# A minibinder against a HicB-family protein

Our target was a HicB-family protein from Alphaproteobacteria, a predicted nuclease of the RNase H fold, possibly represented here by just one domain. The site combined a face of β-strands, its surrounding loops and a neighbouring helix rich in acidic residues.

The target sequence: MMYFQALIHKDQDSSFGVSFPDVEGCFSAGETMEEAVANASEALQLYFEDQAEIPEPRKMDELVNLPEIKAELAAGAVLVAVPYMWLSGKQVRVNVSLDTAMLSAIDQAAKAHGLNRSAYLVSAAQAAMNFKPAERH

The starting minibinder, 89 residues long: MSELIERIIRILETSSSPSSRFLVKMFRVLLREYREAERGDPEARRRFRRRVRRTRKVLRLMLPRHFPLSDGEKEEIIRLIDRIVAESR

This is the structural model for those sequences.
């Protein structure tokens, strides 16, 4: 899993705007910080779908020394690490051992969301990782 | 096409707020991508069309909330981005 630093801006009473120092063509926004980070993860997934190469992300301590980044931080922007993962679309079967009560709770939660067990587990893990895959329709 | 993008940039540059600078940067990147697509293959043109639609989505989210521009200026920017989307097809 790769992490790209997102530069997040907010004026007084505005939405959050998101740009990526290492992914210059990728932009996003959100009404809250949480929404901005989730939308930024989705924006990365969409952006890299049509790119031949994925750049190596610079680390925060390198980025904060760049003059343009310093200026944005001084103006109130923040840097947030946003996860990116290339999804191959290939599936593999795995065996897991779970407490029986936990498995029952997982299956009930999956059913409540209209998902099978595998889809629910992946969705829950994605949420815990702050990863939002692109919608495909 | 570049004239429409440049006009949006000029309107946004009348404000120096952080949101204005963010949007100016976004549209400058879009302008560069247009120039590359103009010289590129059909795939570059498809990428540009996707970038235009994404740019409009971000603009629609950022612009109506507040923004230190008049209602007329905001309406002009929306009209221009809609023309850009239409011309990018």

Every structure and every effect on binding here was a computed estimate, and none was measured. At each step, a script made substitutions in the baseline, the best design so far. The residues replaced were always the binder's, and the partners I name for them were the target's.

## Helices 2 and 3 against the target

Step 1 made Arg54Trp and Leu61Ile, both in binder helix 3. Arg54 had hydrogen-bonded to target Ser28 and the Phe27 backbone, while Leu61 had rested on Ala29 and bonded to Ser15. The variant ranked higher and became the baseline. Tryptophan kept the Phe27 bond and lay against Glu42, Ala43 and Leu46, and isoleucine added Gly30. Either could have helped by burying more surface.

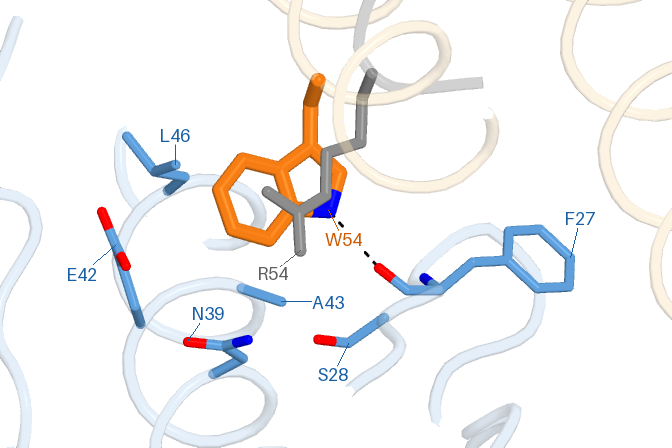
Arg54Trp near target Phe27, Glu42, Ala43 and Leu46, with the old side chain gray, the new one orange and target residues blue. In every panel, a dashed line is a polar contact in that particular model; the discussion ignores those that don't recur across predictions.

Step 2 combined Met26Gln and Arg32Pro in helix 2 with Arg50His in helix 3. Methionine had touched target Phe27, and the arginines had formed salt bridges with Glu24 and Asp50, respectively. The result was a predicted loss. Gln26 still met Phe27, but His50 offered Asp50 only a hydrogen bond, and Pro32 had no steady partner. Lost charge pairing or a proline-strained helix may have been responsible.

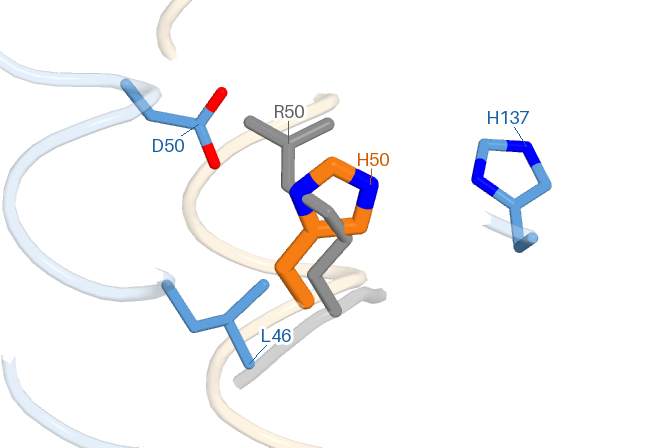
Arg50His beside target Leu46 and Asp50.

Step 3 tried Arg51Glu and Ile61Met. Arg51 had engaged target Tyr47 and Asp50, and Ile61 had covered Ala29 and Gly30. The modelled interface deteriorated. Methionine gave up Gly30, while glutamate hardly reached the target and probably sat poorly near acidic Asp50.

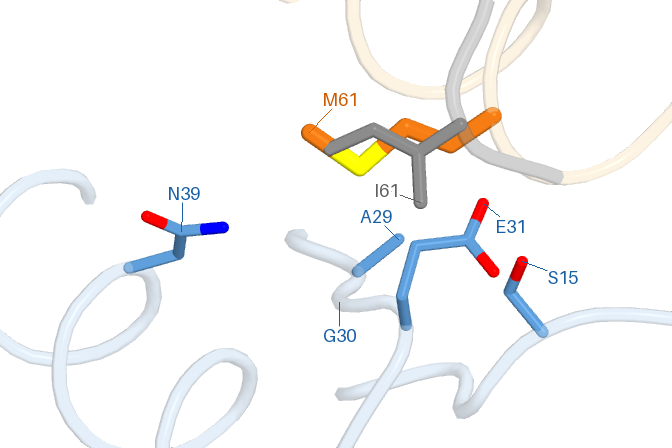
Ile61Met near target Ser15, Ala29 and Gly30.

Step 4 brought Met26Leu, Arg51Leu and Arg65Leu. The first two positions had met target Phe27 and the Tyr47–Asp50 patch, while Arg65, in a loop, had touched Ser14 and paired with Glu31. This was a much poorer predicted binder. Leu26 stayed on Phe27, but the other leucines found little to hold, apparently trading salt bridges for nothing.

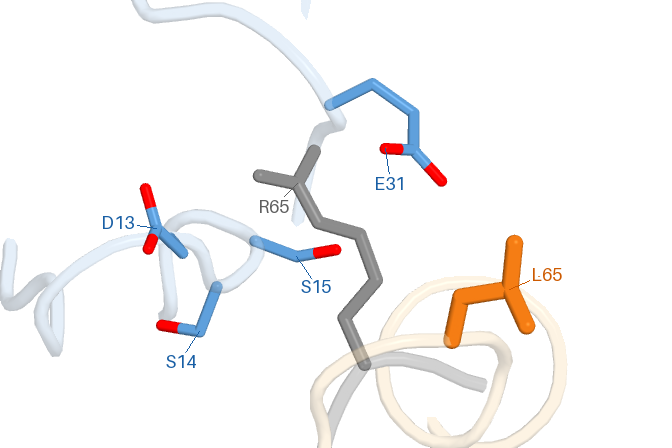
Arg65Leu near target Ser14 and Glu31.

Step 5 made Ser19Ala, Met26Tyr and Arg51Lys, replacing residues that had contacted target Asp11, Phe27 and the Tyr47–Asp50 patch, respectively. It ranked far lower. Its placement on the target was too uncertain for contacts to explain why.

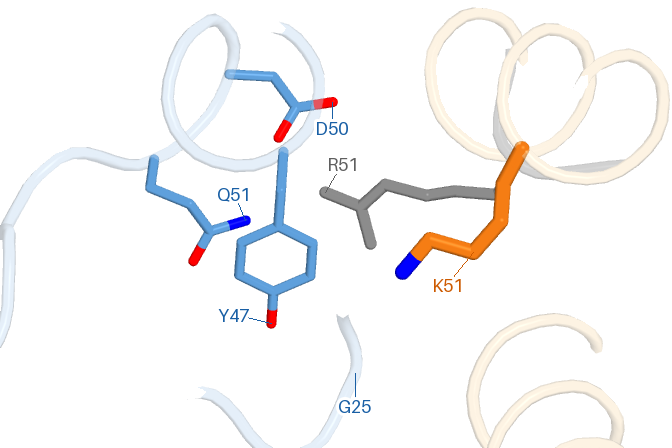
Arg51Lys, laid onto the earlier design's pose, near target Tyr47 and Asp50.

In step 6, Arg32Ala and Arg50Gly replaced the partners of target Glu24 and Asp50, and Ile61Arg replaced the residue over Ala29 and Gly30. A large predicted loss followed. Both salt bridges vanished, and Arg61 left Gly30 without finding an acidic partner. Glycine may also have loosened helix 3.

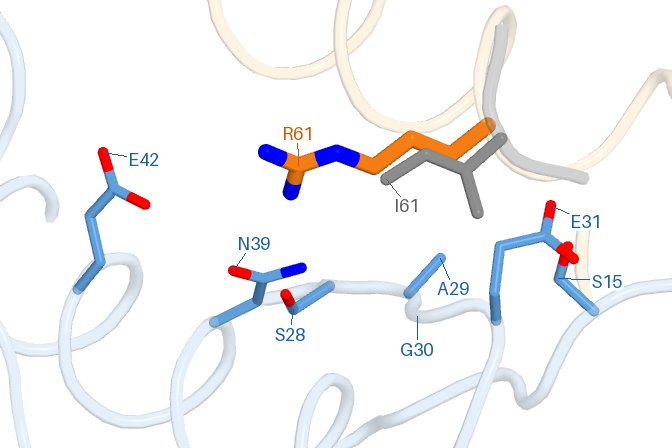
Ile61Arg near target Ser15, Ala29 and Gly30.

## Helix 2 and the strand face

Step 7 made Pro18Ile, Lys25Glu and Arg32Lys along helix 2, at contacts with target Asp11, Phe27 and Glu24. Together they were predicted to impair binding. Yet Ile18 gained His9, Glu25 stayed on Phe27, and Lys32 kept the salt bridge. The contacts gave no clear reason, though extra negative charge may have been unwelcome at an acidic site.

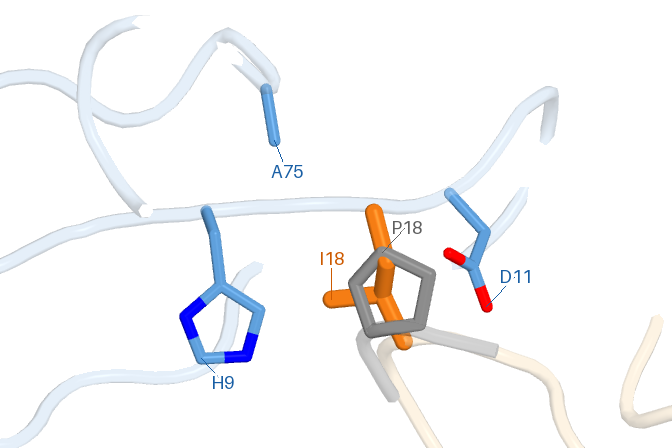
Pro18Ile near target His9 and Asp11.

Step 8 combined Met26Gln, Arg50Gln and Met62Ala. Met26 had touched target Phe27, Arg50 had paired with Asp50, and Met62 had spanned Ser15, Gly17 and Ala29. The design ranked lower. It docked differently, with Gln26 on Leu46, Ala62 on Phe27 and Gln50 almost free, perhaps because the smaller or neutral replacements no longer held the original pose.

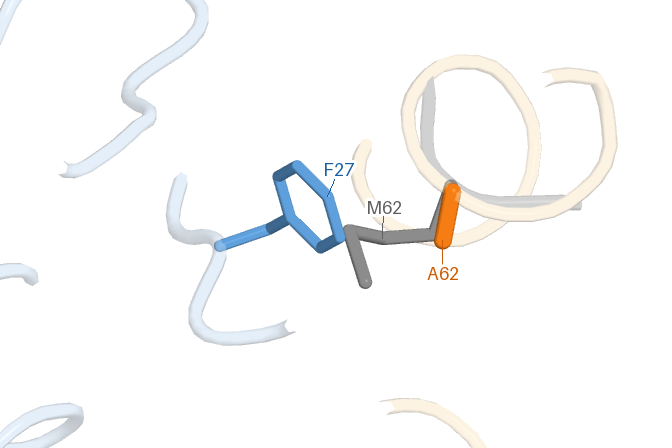
Met62Ala near target Phe27, with the old binder laid onto the new pose.

Step 9 tried Pro18Ala and Ser19Leu, whose old residues had both met target Asp11, plus Lys25Pro, where lysine had leaned on Phe27. The modelled interface deteriorated. Ala18 bonded to Asp11 through backbone, Leu19 touched Ser14, and Pro25 only grazed Phe27. Binder Phe22 also lost target His9, so I suspected that proline had distorted the helix between them and beyond.

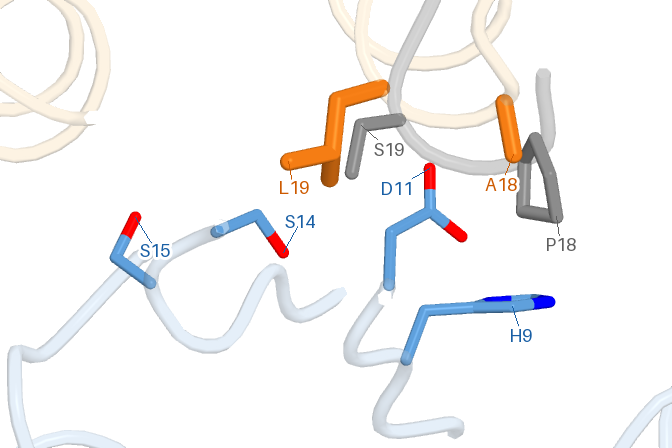
Ser19Leu and Pro18Ala near target His9, Asp11 and Ser14.

Step 10 made Phe22Gln, Arg47His and Phe67Lys. Phe22 had covered target His9, Gly17, Val18 and Phe27, Arg47 had touched Asp50, and Phe67 had lacked a steady partner. The ranking hardly moved, and the baseline stayed. Gln22 hydrogen-bonded to His9 and the strand backbone, His47 bonded to Asp50, and Lys67 paired with Asp13. These polar gains may have offset the missing ring.

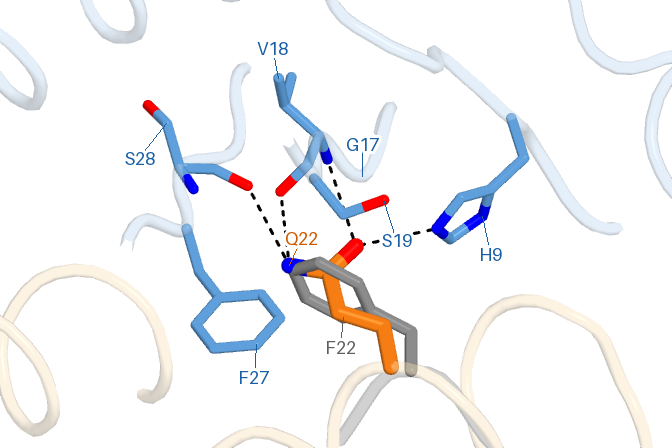
Phe22Gln among target His9, Gly17, Val18, Phe27 and Ser28.

Step 11 combined Ser19Leu, Trp54Gln and Arg83Glu. Ser19 had hydrogen-bonded to target Asp11, Trp54 had met Phe27, Glu42, Ala43 and Leu46, and Arg83, in helix 4, had made no lasting contact. This was a predicted gain, and all three substitutions entered the baseline. Leu19 now lay on His9, Lys10 and Asp11, while Gln54 kept just the Phe27 backbone bond and Glu83 stayed free. Leucine's packing may have helped, although step 9 suggested that it depended on the surrounding residues.

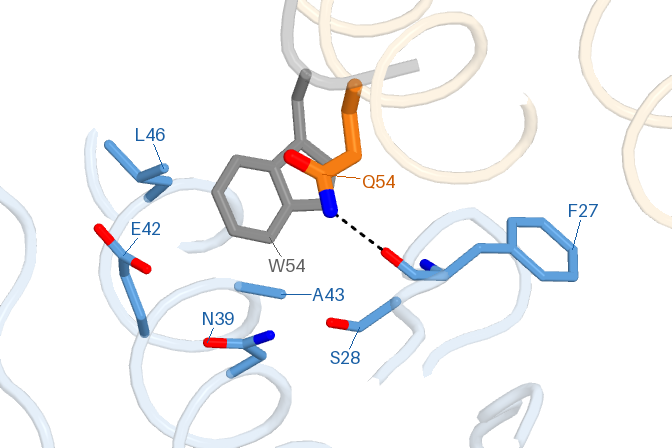
Trp54Gln near target Phe27, Glu42, Ala43 and Leu46.

## The loop and the acidic rim

Step 12 made Arg56His, at a helix 3 position with no steady partner, and His66Pro, where the binder's loop had touched target Asp13. Predicted binding was essentially unchanged, so neither was kept. His56 remained free and proline still met Asp13, suggesting that these side chains mattered little.

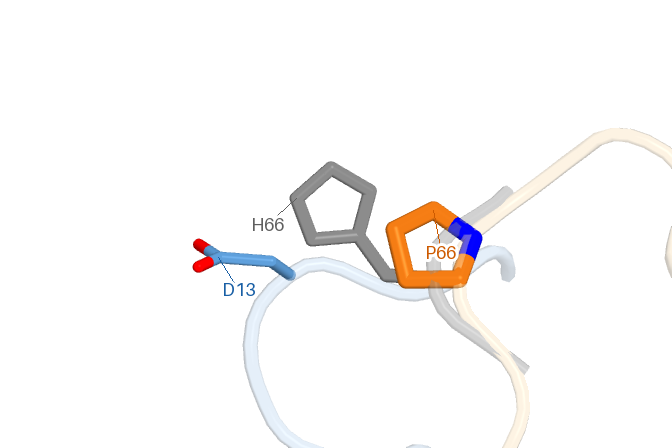
His66Pro beside target Asp13.

Step 13 tried Arg50Lys and Arg51Gln. Both arginines had paired with target Asp50, and Arg50 had also reached Glu49 and the Leu46 backbone. The variant ranked about level and was set aside. Lysine retained Asp50 and Leu46, while glutamine bonded to the Gly25 backbone. A positive charge at binder position 50 was apparently enough, provided position 51 found a polar partner.

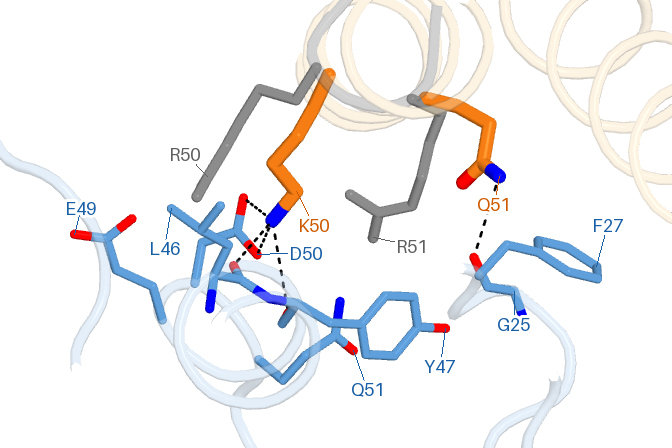
Arg50Lys and Arg51Gln near target Gly25, Leu46, Glu49 and Asp50.

## The strand face and its edges

Step 14 paired Phe22Gln with Arg32Lys. The ring had covered target His9, Gly17, Val18, Ser19 and Phe27, and the arginine had bridged to Glu24. The modelled interface deteriorated sharply. Glutamine again made hydrogen bonds, but this time lysine missed Glu24. Unlike in step 10, no new salt bridge appeared to make up for the ring, which may explain the difference.

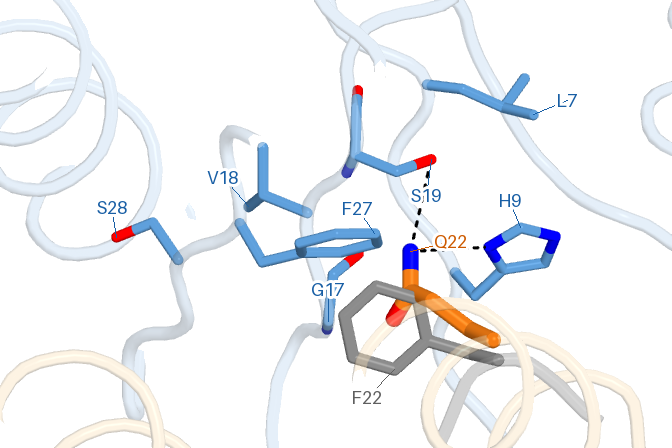
Phe22Gln among target His9, Gly17, Val18, Ser19 and Phe27.

Step 15 made Leu19Ser and Phe22Ile, where leucine had covered target His9 through Asp11 and phenylalanine the strand face. It ranked far lower. The pose shifted, serine regained its Asp11 bonds, and isoleucine reached neither His9 nor Phe27. The smaller pair probably covered too little of this surface.

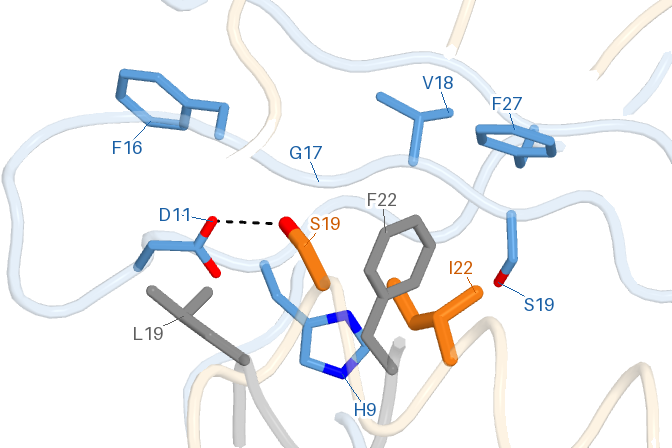
Phe22Ile and Leu19Ser near target His9, Asp11, Gly17, Val18 and Phe27.

Step 16 combined Ile61Val, Met62Leu and His66Pro. Ile61 had rested on target Ala29 and Gly30, Met62 on Gly17 and Ala29, and His66 on Asp13. There was no clear predicted gain or loss, and the baseline stood. Valine and proline kept those partners, while leucine met Ser15, Phe16 and Ala29. Similar nonpolar side chains seemed interchangeable here.

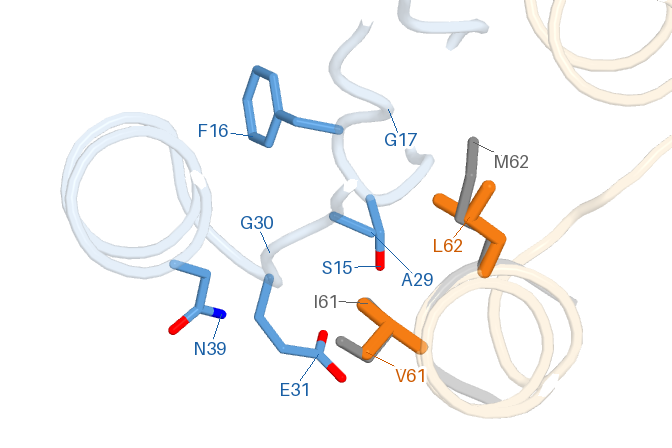
Ile61Val and Met62Leu near target Ser15, Phe16, Ala29 and Gly30.

Step 17 tried Phe22Tyr and Arg32Glu, again at the strand face and the salt bridge to target Glu24. It yielded a poorer predicted binder. Tyrosine bonded to Glu72 but left Gly17 and Val18, and Glu32 had no stable partner. The hydroxyl may have drawn the ring away, and Glu24 may have repelled the new glutamate.

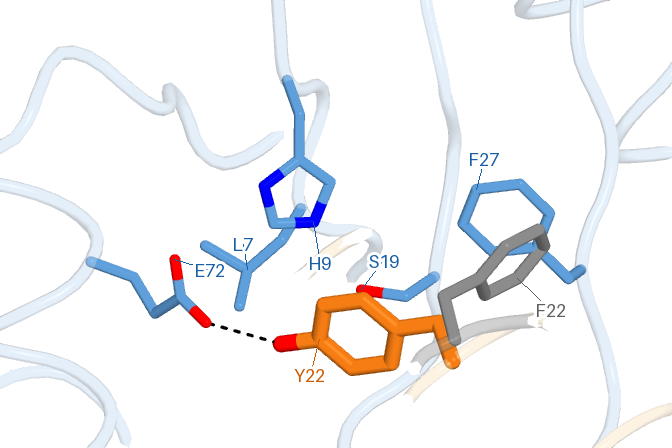
Phe22Tyr near target His9, Ser19, Phe27 and Glu72, with the old binder laid onto the new pose.

Step 18 made Leu19Gln, Arg50His and Arg65Lys. Leu19 had covered target His9 through Asp11, Arg50 had paired with Glu49 and Asp50, and Arg65 had only brushed nearby loops. These were predicted to impair binding severely. In a shifted pose, Gln19 met Asp11 and Ser14, His50 hydrogen-bonded to Asp50, and Lys65 touched Glu31. Losing both the His9 packing and those salt bridges was the likely cost.

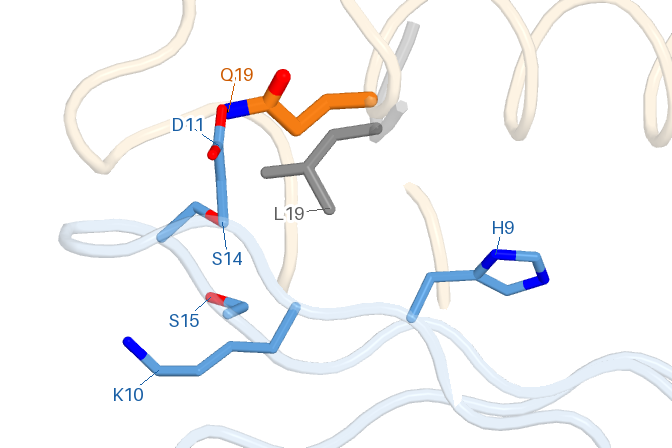
Leu19Gln near target His9, Lys10, Asp11 and Ser14.

## The whole interface

The best design came from step 11. It carried Ser19Leu, Arg54Gln, Leu61Ile and Arg83Glu relative to the start, ranked higher than the start, and had a confidently predicted interface.

Its sequence: MSELIERIIRILETSSSPLSRFLVKMFRVLLREYREAERGDPEARRRFRRRVRQTRKVLRIMLPRHFPLSDGEKEEIIRLIDEIVAESR

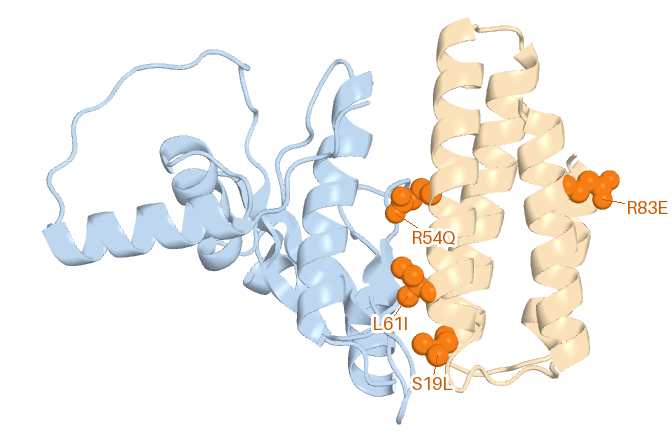
The final complex, with the target pale blue, the binder pale orange and side chains that differ from the start as orange spheres.

So what did this target want? Substitutions always came in groups, so each preference was an inference. The predictions favored nonpolar cover for the strand face: binder Phe22 over target Gly17, Val18 and Phe27, Leu19 beside His9, and Met26 and Val29 against Phe27. Near target Ala29, they favored isoleucine or valine at binder position 61 and methionine or leucine at 62. At position 54, arginine, tryptophan and glutamine all supplied a hydrogen bond to the Phe27 backbone.

Around that core, they favored positive charge: arginine at binder position 32 for target Glu24, and arginine or lysine at 50 for Asp50, with arginine or glutamine at 51. Designs generally fared worse when they removed those charges, placed glutamate opposite the target's acids, shrank the nonpolar core or put proline into the body of helix 2.